Scientist: Which surface of the target, a lysozyme, does this minibinder cover?

Colleague: A mostly helical one: a largely nonpolar stretch near the N-terminus, with a charged patch on one side and the C-terminal helix on the other. All structures and outcomes here come from computer prediction, not from measurement.

Scientist: The target sequence is: MSLRNKIAIGALTGVLGMTGALVSWFEGRSLVAYLDPVGIPTICEGVTLGVKLGDQATPAQCDQLLLRELRIALTAVDRQVRMPLPDTRRAALGSFVYNVGERQFSSSTLLRLLNSGDVRGACAQLSRWVYAGGKELAGLVHRRAAEREMCEVGL

The starting binder is: RRRFDRLSPFLRFMYRQFLRFAALLGNTEFLRRFADSEDGFDDFVDYLRRIFGDFDFRRFDDR

Here is the predicted structure of the unmutated complex.
């Protein structure tokens, strides 16, 4: 492993660990694929890409999927946000992007407000992301409230 | 304050996840600091506060 890779891994342990803990807390873990509220096959900590009903995973496989998906979400945050982020806000946004996907994040009012310097307005946008299949889900309301509170640290 | 930290299901869960990710990433210094000590949990909570400021992670226990 290169020195640069070791430094990058060390620097991300806090944010990666926080984001991973948040995601694991809200998504739970399933070793057997199930259908989410809108009928999408899902496994492990909310992983949907390439998942088919009937799929199974070991705990080690779920760990690897979680790490990959976390890295994708956090990379999307780091690449698209054009202002400094404290680790709490970075982790909150990482948890959000993990849940809704990079595509939705890229086109969000949240991202536009953040990149225009309106951090409080951006964090408030999290409260809007509480629907699946056109229905408000209490679990998403709770999750977004927690993510928003973490997003607002220091404001 | 530390007694309430030890009672938090969320902080205990976070501790386990941070140790899990440290192992997956090969961060042996993190494991030595926080896994190999009887005070590891308390030291971990102090570590979180230094990195993430005054955010009260115990608020997640009320969900």
């Amino acid at each position: 492993m290169s020195l640069r890779n070791k430094i990058a891994i060390g620097a991300l342990t806090g944010v990666l660990g926080m984001t991973g803990a948040l995601v694991s807390w809200f998504e739970g873990r399933s070793l057997v694929a199930y259908l989410d509220p809108v009928g999408i096959p899902t496994i492990c900590e909310g992983v949907t890409l390439g998942v088919k009903l009937g799929d199974q995973a070991t705990p080690a496989q779920c760990d690897q999927l979680l790490l990959r998906e976390l890295r994708i979400a956090l990379t999307a945050v780091d690449r698209q946000v054009r202002m400094p982020l404290p680790d709490t806000r970075r982790a909150a946004l990482g948890s959000f992007v993990y849940n809704v996907g990079e595509r939705q994040f890229s086109s969000s009012t949240l991202l536009r407000l953040l990149n225009s310097g309106d951090v409080r307005g951006a964090c408030a946008q999290l409260s809007r992301w509480v629907y699946a299949g056109g229905k408000e889900l209490a679990g998403l309301v709770h999750r977004r409230a927690a993510e928003r509170e973490m997003c607002e640290v220091g404001l | 304050r530390r007694r309430f930290d030890r009672l938090s299901p969320f902080l205990r869960f976070m501790y386990r996840q941070f140790l899990r990710f440290a192992a997956l990433l090969g961060n042996t210094e993190f494991l030595r600091r926080f896994a190999d000590s009887e005070d590891g949990f308390d030291d971990f909570v102090d570590y979180l506060r230094r990195i993430f400021g005054d955010f009260d992670f115990r608020r997640f226990d009320d969900r």

Is the R20Y/F55M mutant a stronger binder?

Colleague: No, it's predicted to be weaker. Binder Arg20, in helix 2, forms salt bridges with target Glu45 and Asp63 and hydrogen-bonds to Ser24; tyrosine keeps only Asp63, through packing and a hydrogen bond. Binder Phe55, in a loop, covers target Glu149, Met150 and Val153, while methionine reaches only Glu149. Either loss could matter.

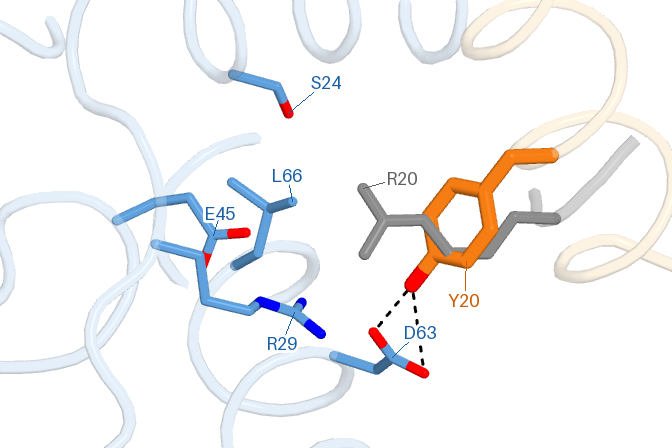
R20Y near target Ser24, Arg29, Glu45 and Asp63, with the old side chain gray, the new one orange and target residues blue. Each close-up shows one of several predicted models, with close polar atoms joined by dashes; the text goes by what most predictions agree on, which may be fewer bonds.

Scientist: What's the likely effect of F10S/F30I?

Colleague: Likely a loss in binding. Binder Phe10, in helix 2, lies against target Leu22 and Trp25, and the small, polar serine retains only Trp25. In helix 3, Ile30 loses the hold Phe30 has on target Thr13. Both substitutions remove nonpolar surface, and contacts gained elsewhere apparently don't compensate.

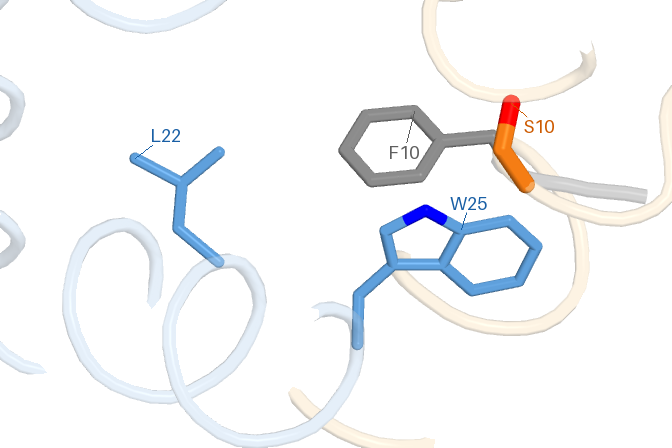
F10S with target Leu22 and Trp25.

Scientist: Does F30L/R59Y compromise recognition of the target?

Colleague: Yes, predicted recognition suffers. Binder Leu30 keeps target Thr13 and adds Ile9. Loop residue Tyr59 spreads over target Ala145, Ala146 and Glu149, but gives up arginine's salt bridge to Glu149. Binder Asn27 also loses its hydrogen bond to target Thr13, and Phe18 its contact with Met18. The added packing may not repay those losses.

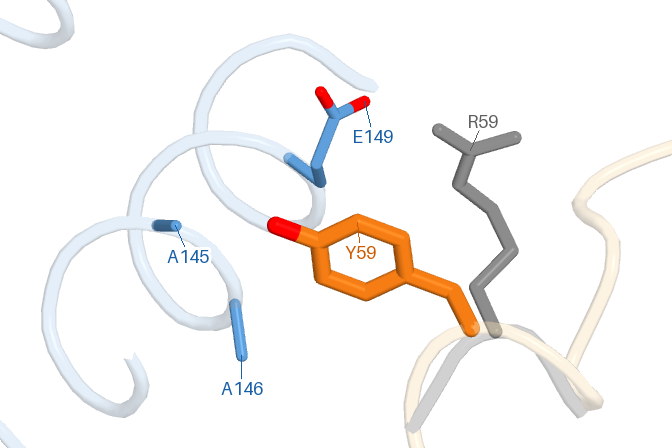
R59Y with target Ala145, Ala146 and Glu149.

Scientist: How would you characterise the effect of P9R/N27D?

Colleague: Very favourable: predicted binding improves greatly, and this mutant becomes the running best. Binder Asp27, in the loop after helix 2, keeps asparagine's hydrogen bond to target Thr13 and adds contact with Ile9. A charged carboxylate may accept that bond more strongly. Binder Arg9 only grazes target Trp25, as proline does. These modest changes don't fully explain so large a gain.

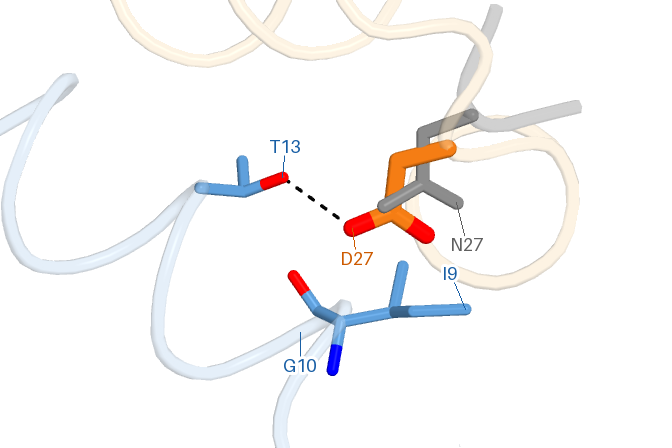
N27D with target Ile9, Gly10 and Thr13.

Scientist: Assume A22I/L25F is introduced. Is binding predicted to drop?

Colleague: Yes, sharply, and the mutant has no reliable placement on the target. In the running best, binder Ala22 skims target Thr13, and Leu25 rests on Thr13 and Leu16. Both substitutions add bulk to helix 2, so crowding is plausible, though unconfirmed.

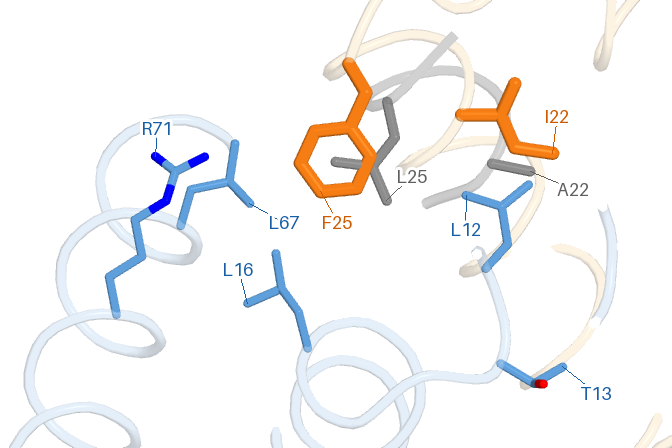
L25F and A22I with target Leu12, Thr13, Leu16 and Leu67.

Scientist: Does F13H/R59K make a stronger binder?

Colleague: Yes, it's predicted to be stronger, and both substitutions are carried forward. Binder His13, in helix 2, keeps phenylalanine's packing on target Ala21, Ser24 and Trp25. It adds hydrogen bonds to Ser24 and to the backbone of Ala21 and Trp25, so a polar ring seems well suited here. Binder Lys59 preserves the salt bridge to target Glu149. Histidine is the likelier contributor, but it isn't tested alone.

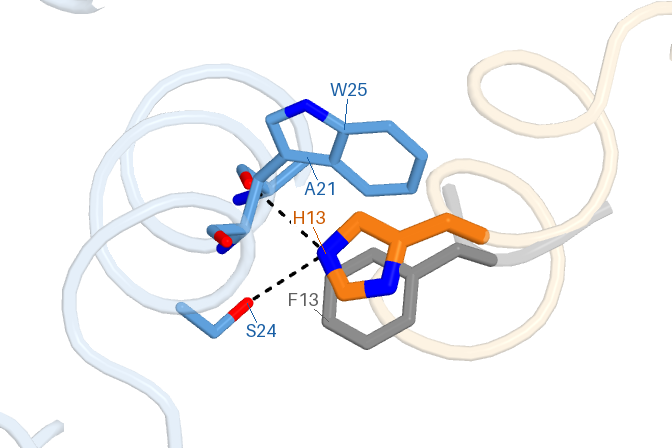
F13H with target Ala21, Ser24 and Trp25.

Scientist: What is F21R/F55D likely to do?

Colleague: Likely a severe loss in binding, with no trustworthy model of the complex. Binder Phe21, in helix 2, sits among target Leu16, Gly20, Leu66, Leu67 and Leu70, a poor environment for arginine's charge. Binder Asp55 would replace a ring touching target Glu149 and Val153, and might repel the glutamate.

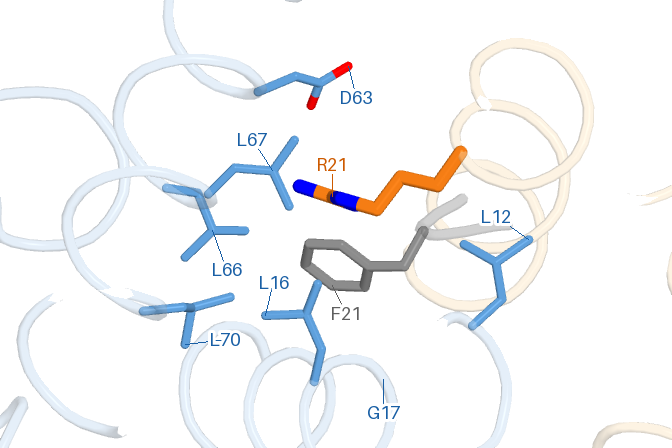
F21R with target Leu16, Leu66, Leu67 and Leu70.

Scientist: Is recognition compromised by H13W/L25I?

Colleague: No, predicted recognition is about the same, so the running best stays. Binder Trp13 keeps the packing and the hydrogen bonds to target Ser24 and the Ala21 backbone, losing the one to Trp25. Binder Ile25 keeps target Leu12, Thr13 and Leu16 and adds Ile9 and Leu67. Both largely preserve the existing chemistry, which may be why they're tolerated.

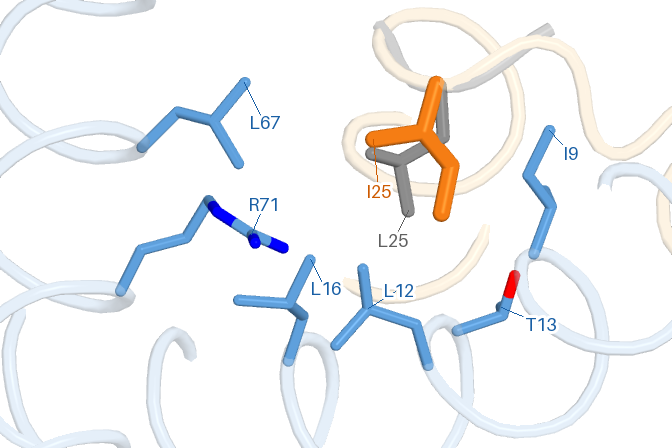
L25I with target Ile9, Leu12, Thr13, Leu16 and Leu67.

Scientist: Characterise the effect of R20Q/F21K on binding.

Colleague: Very unfavourable: predicted binding falls steeply, and the binder's position becomes uncertain. Binder Gln20 cannot form salt bridges with target Glu45 and Asp63, and Lys21 would bring a charge into the target's leucine cluster. That echoes F21R, although neither substitution at binder position 21 comes alone.

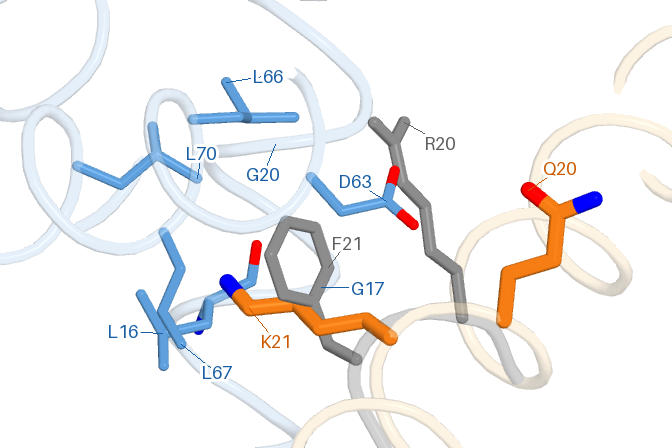
F21K and R20Q, laid onto the earlier design's pose, with target Leu16, Asp63, Leu66, Leu67 and Leu70.

Scientist: With R9Y/A22S, is binding predicted to drop?

Colleague: No, it's predicted to stay about level, and neither substitution is kept. Binder Arg9 now rests against target Trp25, which tyrosine only brushes. Binder Ser22, like alanine, hardly meets target Thr13. Position 9 seems peripheral, and serine is small enough to stand in at 22.

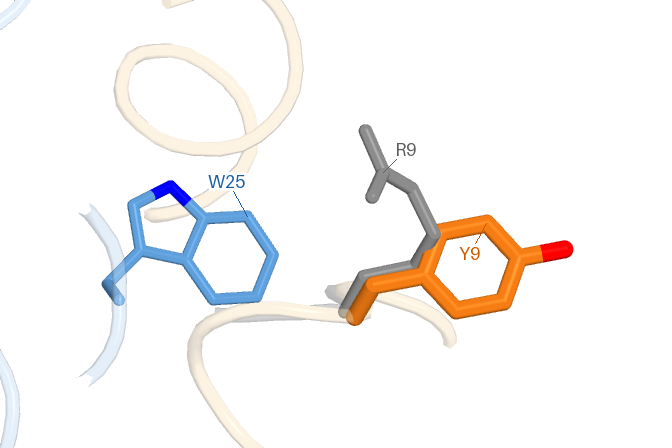
R9Y with target Trp25.

Scientist: Is the L48I/F60Y mutant a stronger binder?

Colleague: Yes, stronger in the prediction, and it becomes the running best. Binder Phe60, in the C-terminal loop, lies on target Ala146, Glu149 and Met150. Tyrosine trades Met150 for Ala145 and hydrogen-bonds to Glu149 and the Ala145 backbone, while its own backbone bonds to Trp25. Binder Asp56 also gains a backbone hydrogen bond to target Glu149. The hydroxyl plausibly helps anchor the loop. Binder position 48, in helix 4, has no lasting target contact before or after, but could act indirectly.

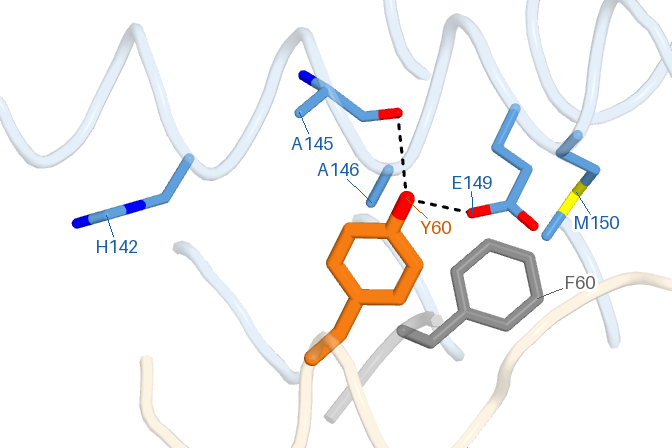
F60Y with target His142, Ala145, Ala146, Glu149 and Met150.

Scientist: What's the likely effect of F10P/R63S?

Colleague: Likely a large loss in binding. Binder Pro10 loses target Leu22 and scarcely reaches Trp25, and proline may also disturb helix 2. At the binder's C-terminus, Ser63 gives up arginine's packing on target Trp25 and its hydrogen bond to that residue's backbone. Both substitutions thus loosen the hold on the same tryptophan.

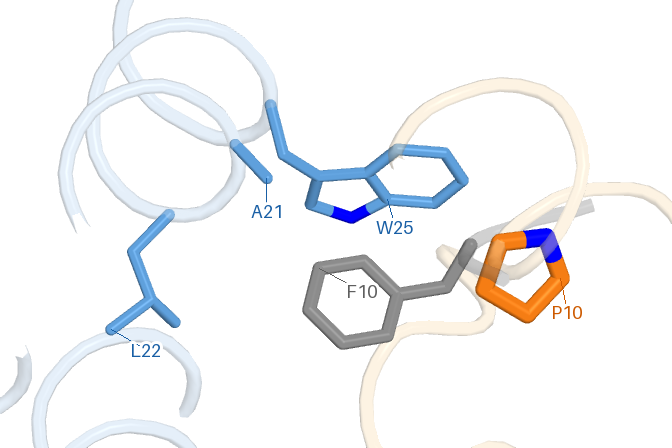
F10P with target Ala21, Leu22 and Trp25.

Scientist: Does R20Y/D61R compromise recognition?

Colleague: Yes, badly, according to the prediction. Binder Tyr20 leans on target Asp63, without the salt bridges to it and Glu45. Loop position 61 stays marginal, passing close to target Trp25 as aspartate and His142 as arginine. Binder His13, Phe21 and Leu25 also lose contacts, with target Trp25, Leu66 and Leu16 respectively, suggesting that helix 2 shifts.

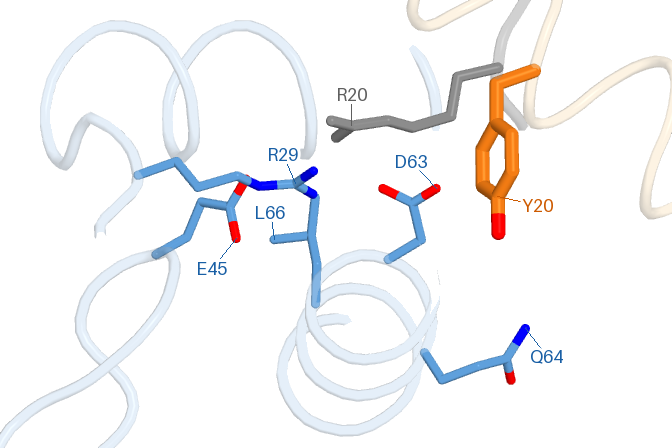
R20Y with target Arg29, Glu45, Asp63, Gln64 and Leu66.

Scientist: How would you characterise R20F/R63Y?

Colleague: Neutral: predicted binding is about unaltered, and the running best stands. Binder Phe20 also swaps the salt bridges for packing on target Asp63. Binder Tyr63 leaves target Trp25 to lie against Phe26 and His142 and hydrogen-bond to the Phe26 backbone. This may offset a cost at position 20, or the salt bridges may matter less than they seem. The contacts don't settle why this mutant fares so differently from R20Y/D61R.

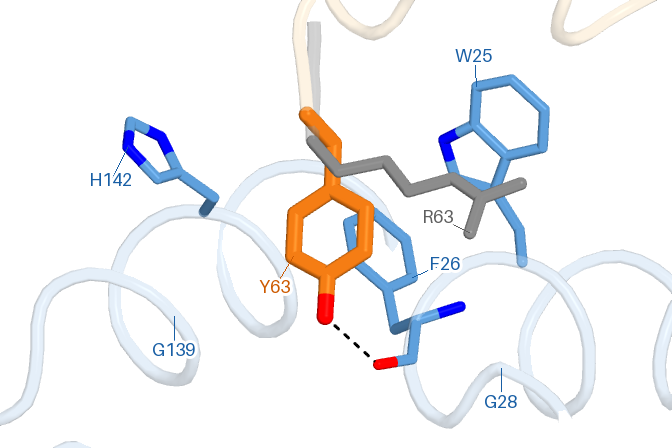
R63Y with target Trp25, Phe26 and His142.

Scientist: Suppose F21M/F55R is introduced. Does predicted binding drop?

Colleague: Yes, it drops. Binder Met21 stays on target Leu16, Leu66 and Leu70, exchanging Leu67 for Gly17. Unlike the mutants with a charge there, this one still docks in a defined way. Binder Arg55 gains a salt bridge to target Glu149 but loses Met150 and Val153, while binder Asp56 and Tyr60 lose their hydrogen bonds to target Glu149 and Ala145, respectively. The charge pair may be a poor exchange for the ring.

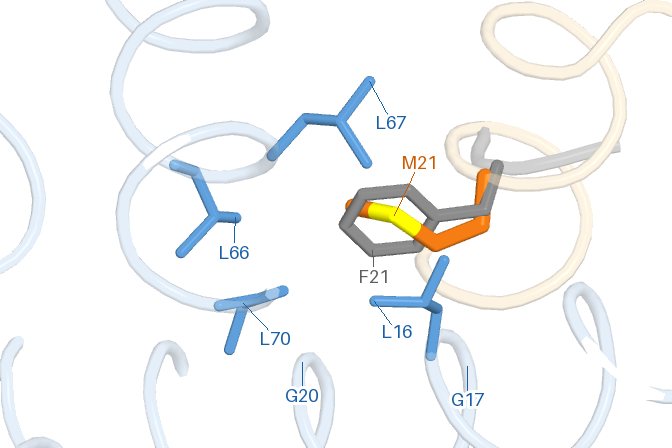
F21M with target Leu16, Gly17, Leu66, Leu67 and Leu70.

Scientist: Does F10Q/F30W bind more strongly?

Colleague: No, it's predicted to be far weaker, with no dependable binding position. Binder Gln10 would put a polar amide against target Leu22 and Trp25, and Trp30 a larger ring against target Thr13. Every replacement of binder Phe10 accompanies a decline, though always alongside another substitution.

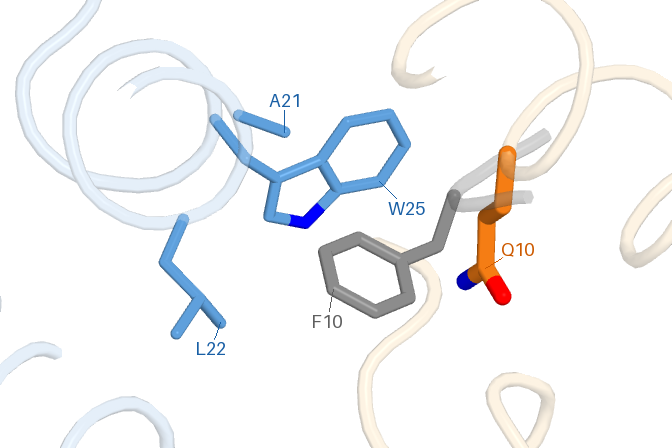
F10Q with target Ala21, Leu22 and Trp25.

Scientist: What's the likely effect of F52W/R63W?

Colleague: Likely a loss in binding. Binder Phe52, in helix 4, touches target Met18, Thr88 and Met150. Tryptophan keeps Met150 and reaches Val153 but leaves the others, and binder Phe55 loses target Met150 and Val153, perhaps displaced by the larger ring. Binder Trp63 moves from target Trp25 to Phe26, His142 and Ala145, without the backbone hydrogen bond that arginine or tyrosine makes.

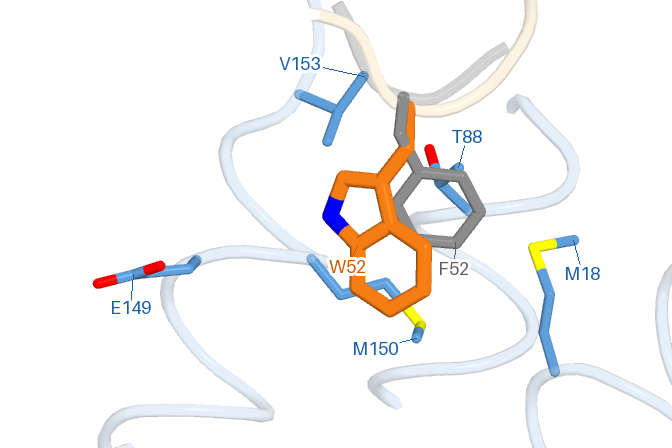
F52W with target Met18, Thr88, Glu149, Met150 and Val153.

Scientist: Which design is best overall?

Colleague: The one carrying P9R/F13H/N27D/L48I/R59K/F60Y. It's predicted to bind far better than the start, with a confidently modelled interface. Its sequence is: RRRFDRLSRFLRHMYRQFLRFAALLGDTEFLRRFADSEDGFDDFVDYIRRIFGDFDFRKYDDR

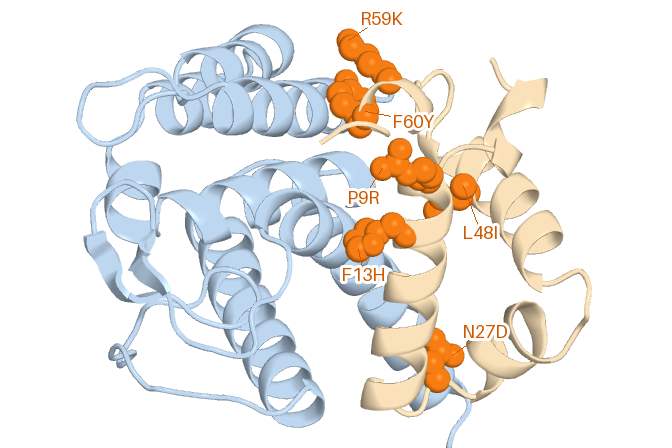
The final complex, with the target pale blue, the binder pale orange and side chains that differ from the start as orange spheres.

Scientist: So what does this target want from a binder?

Colleague: With the caution that substitutions always come in pairs, the predictions favour a nonpolar face on helix 2: binder Phe10 on target Leu22 and Trp25, Phe18 over Gly14, Gly17 and Met18, Phe21 in the leucine cluster, and leucine or isoleucine at 25 near Leu16. Binder Phe30 covers target Thr13, while Phe52 and Phe55 cover the area around Met150.

Around that face they favour hydrogen bonds: binder His13 to target Ser24 and the nearby backbone, Asp27 to Thr13, and Tyr60 to Ala145 and Glu149. Binder Arg20 suits target Glu45 and Asp63, though phenylalanine is tolerated alongside binder Tyr63. Arginine or tyrosine at binder position 63 can bond to the target backbone.

They disfavour charge at binder position 21, replacing the rings at 10, 30 or 55, enlarging 22 and 25 together, and tryptophan at both 52 and 63.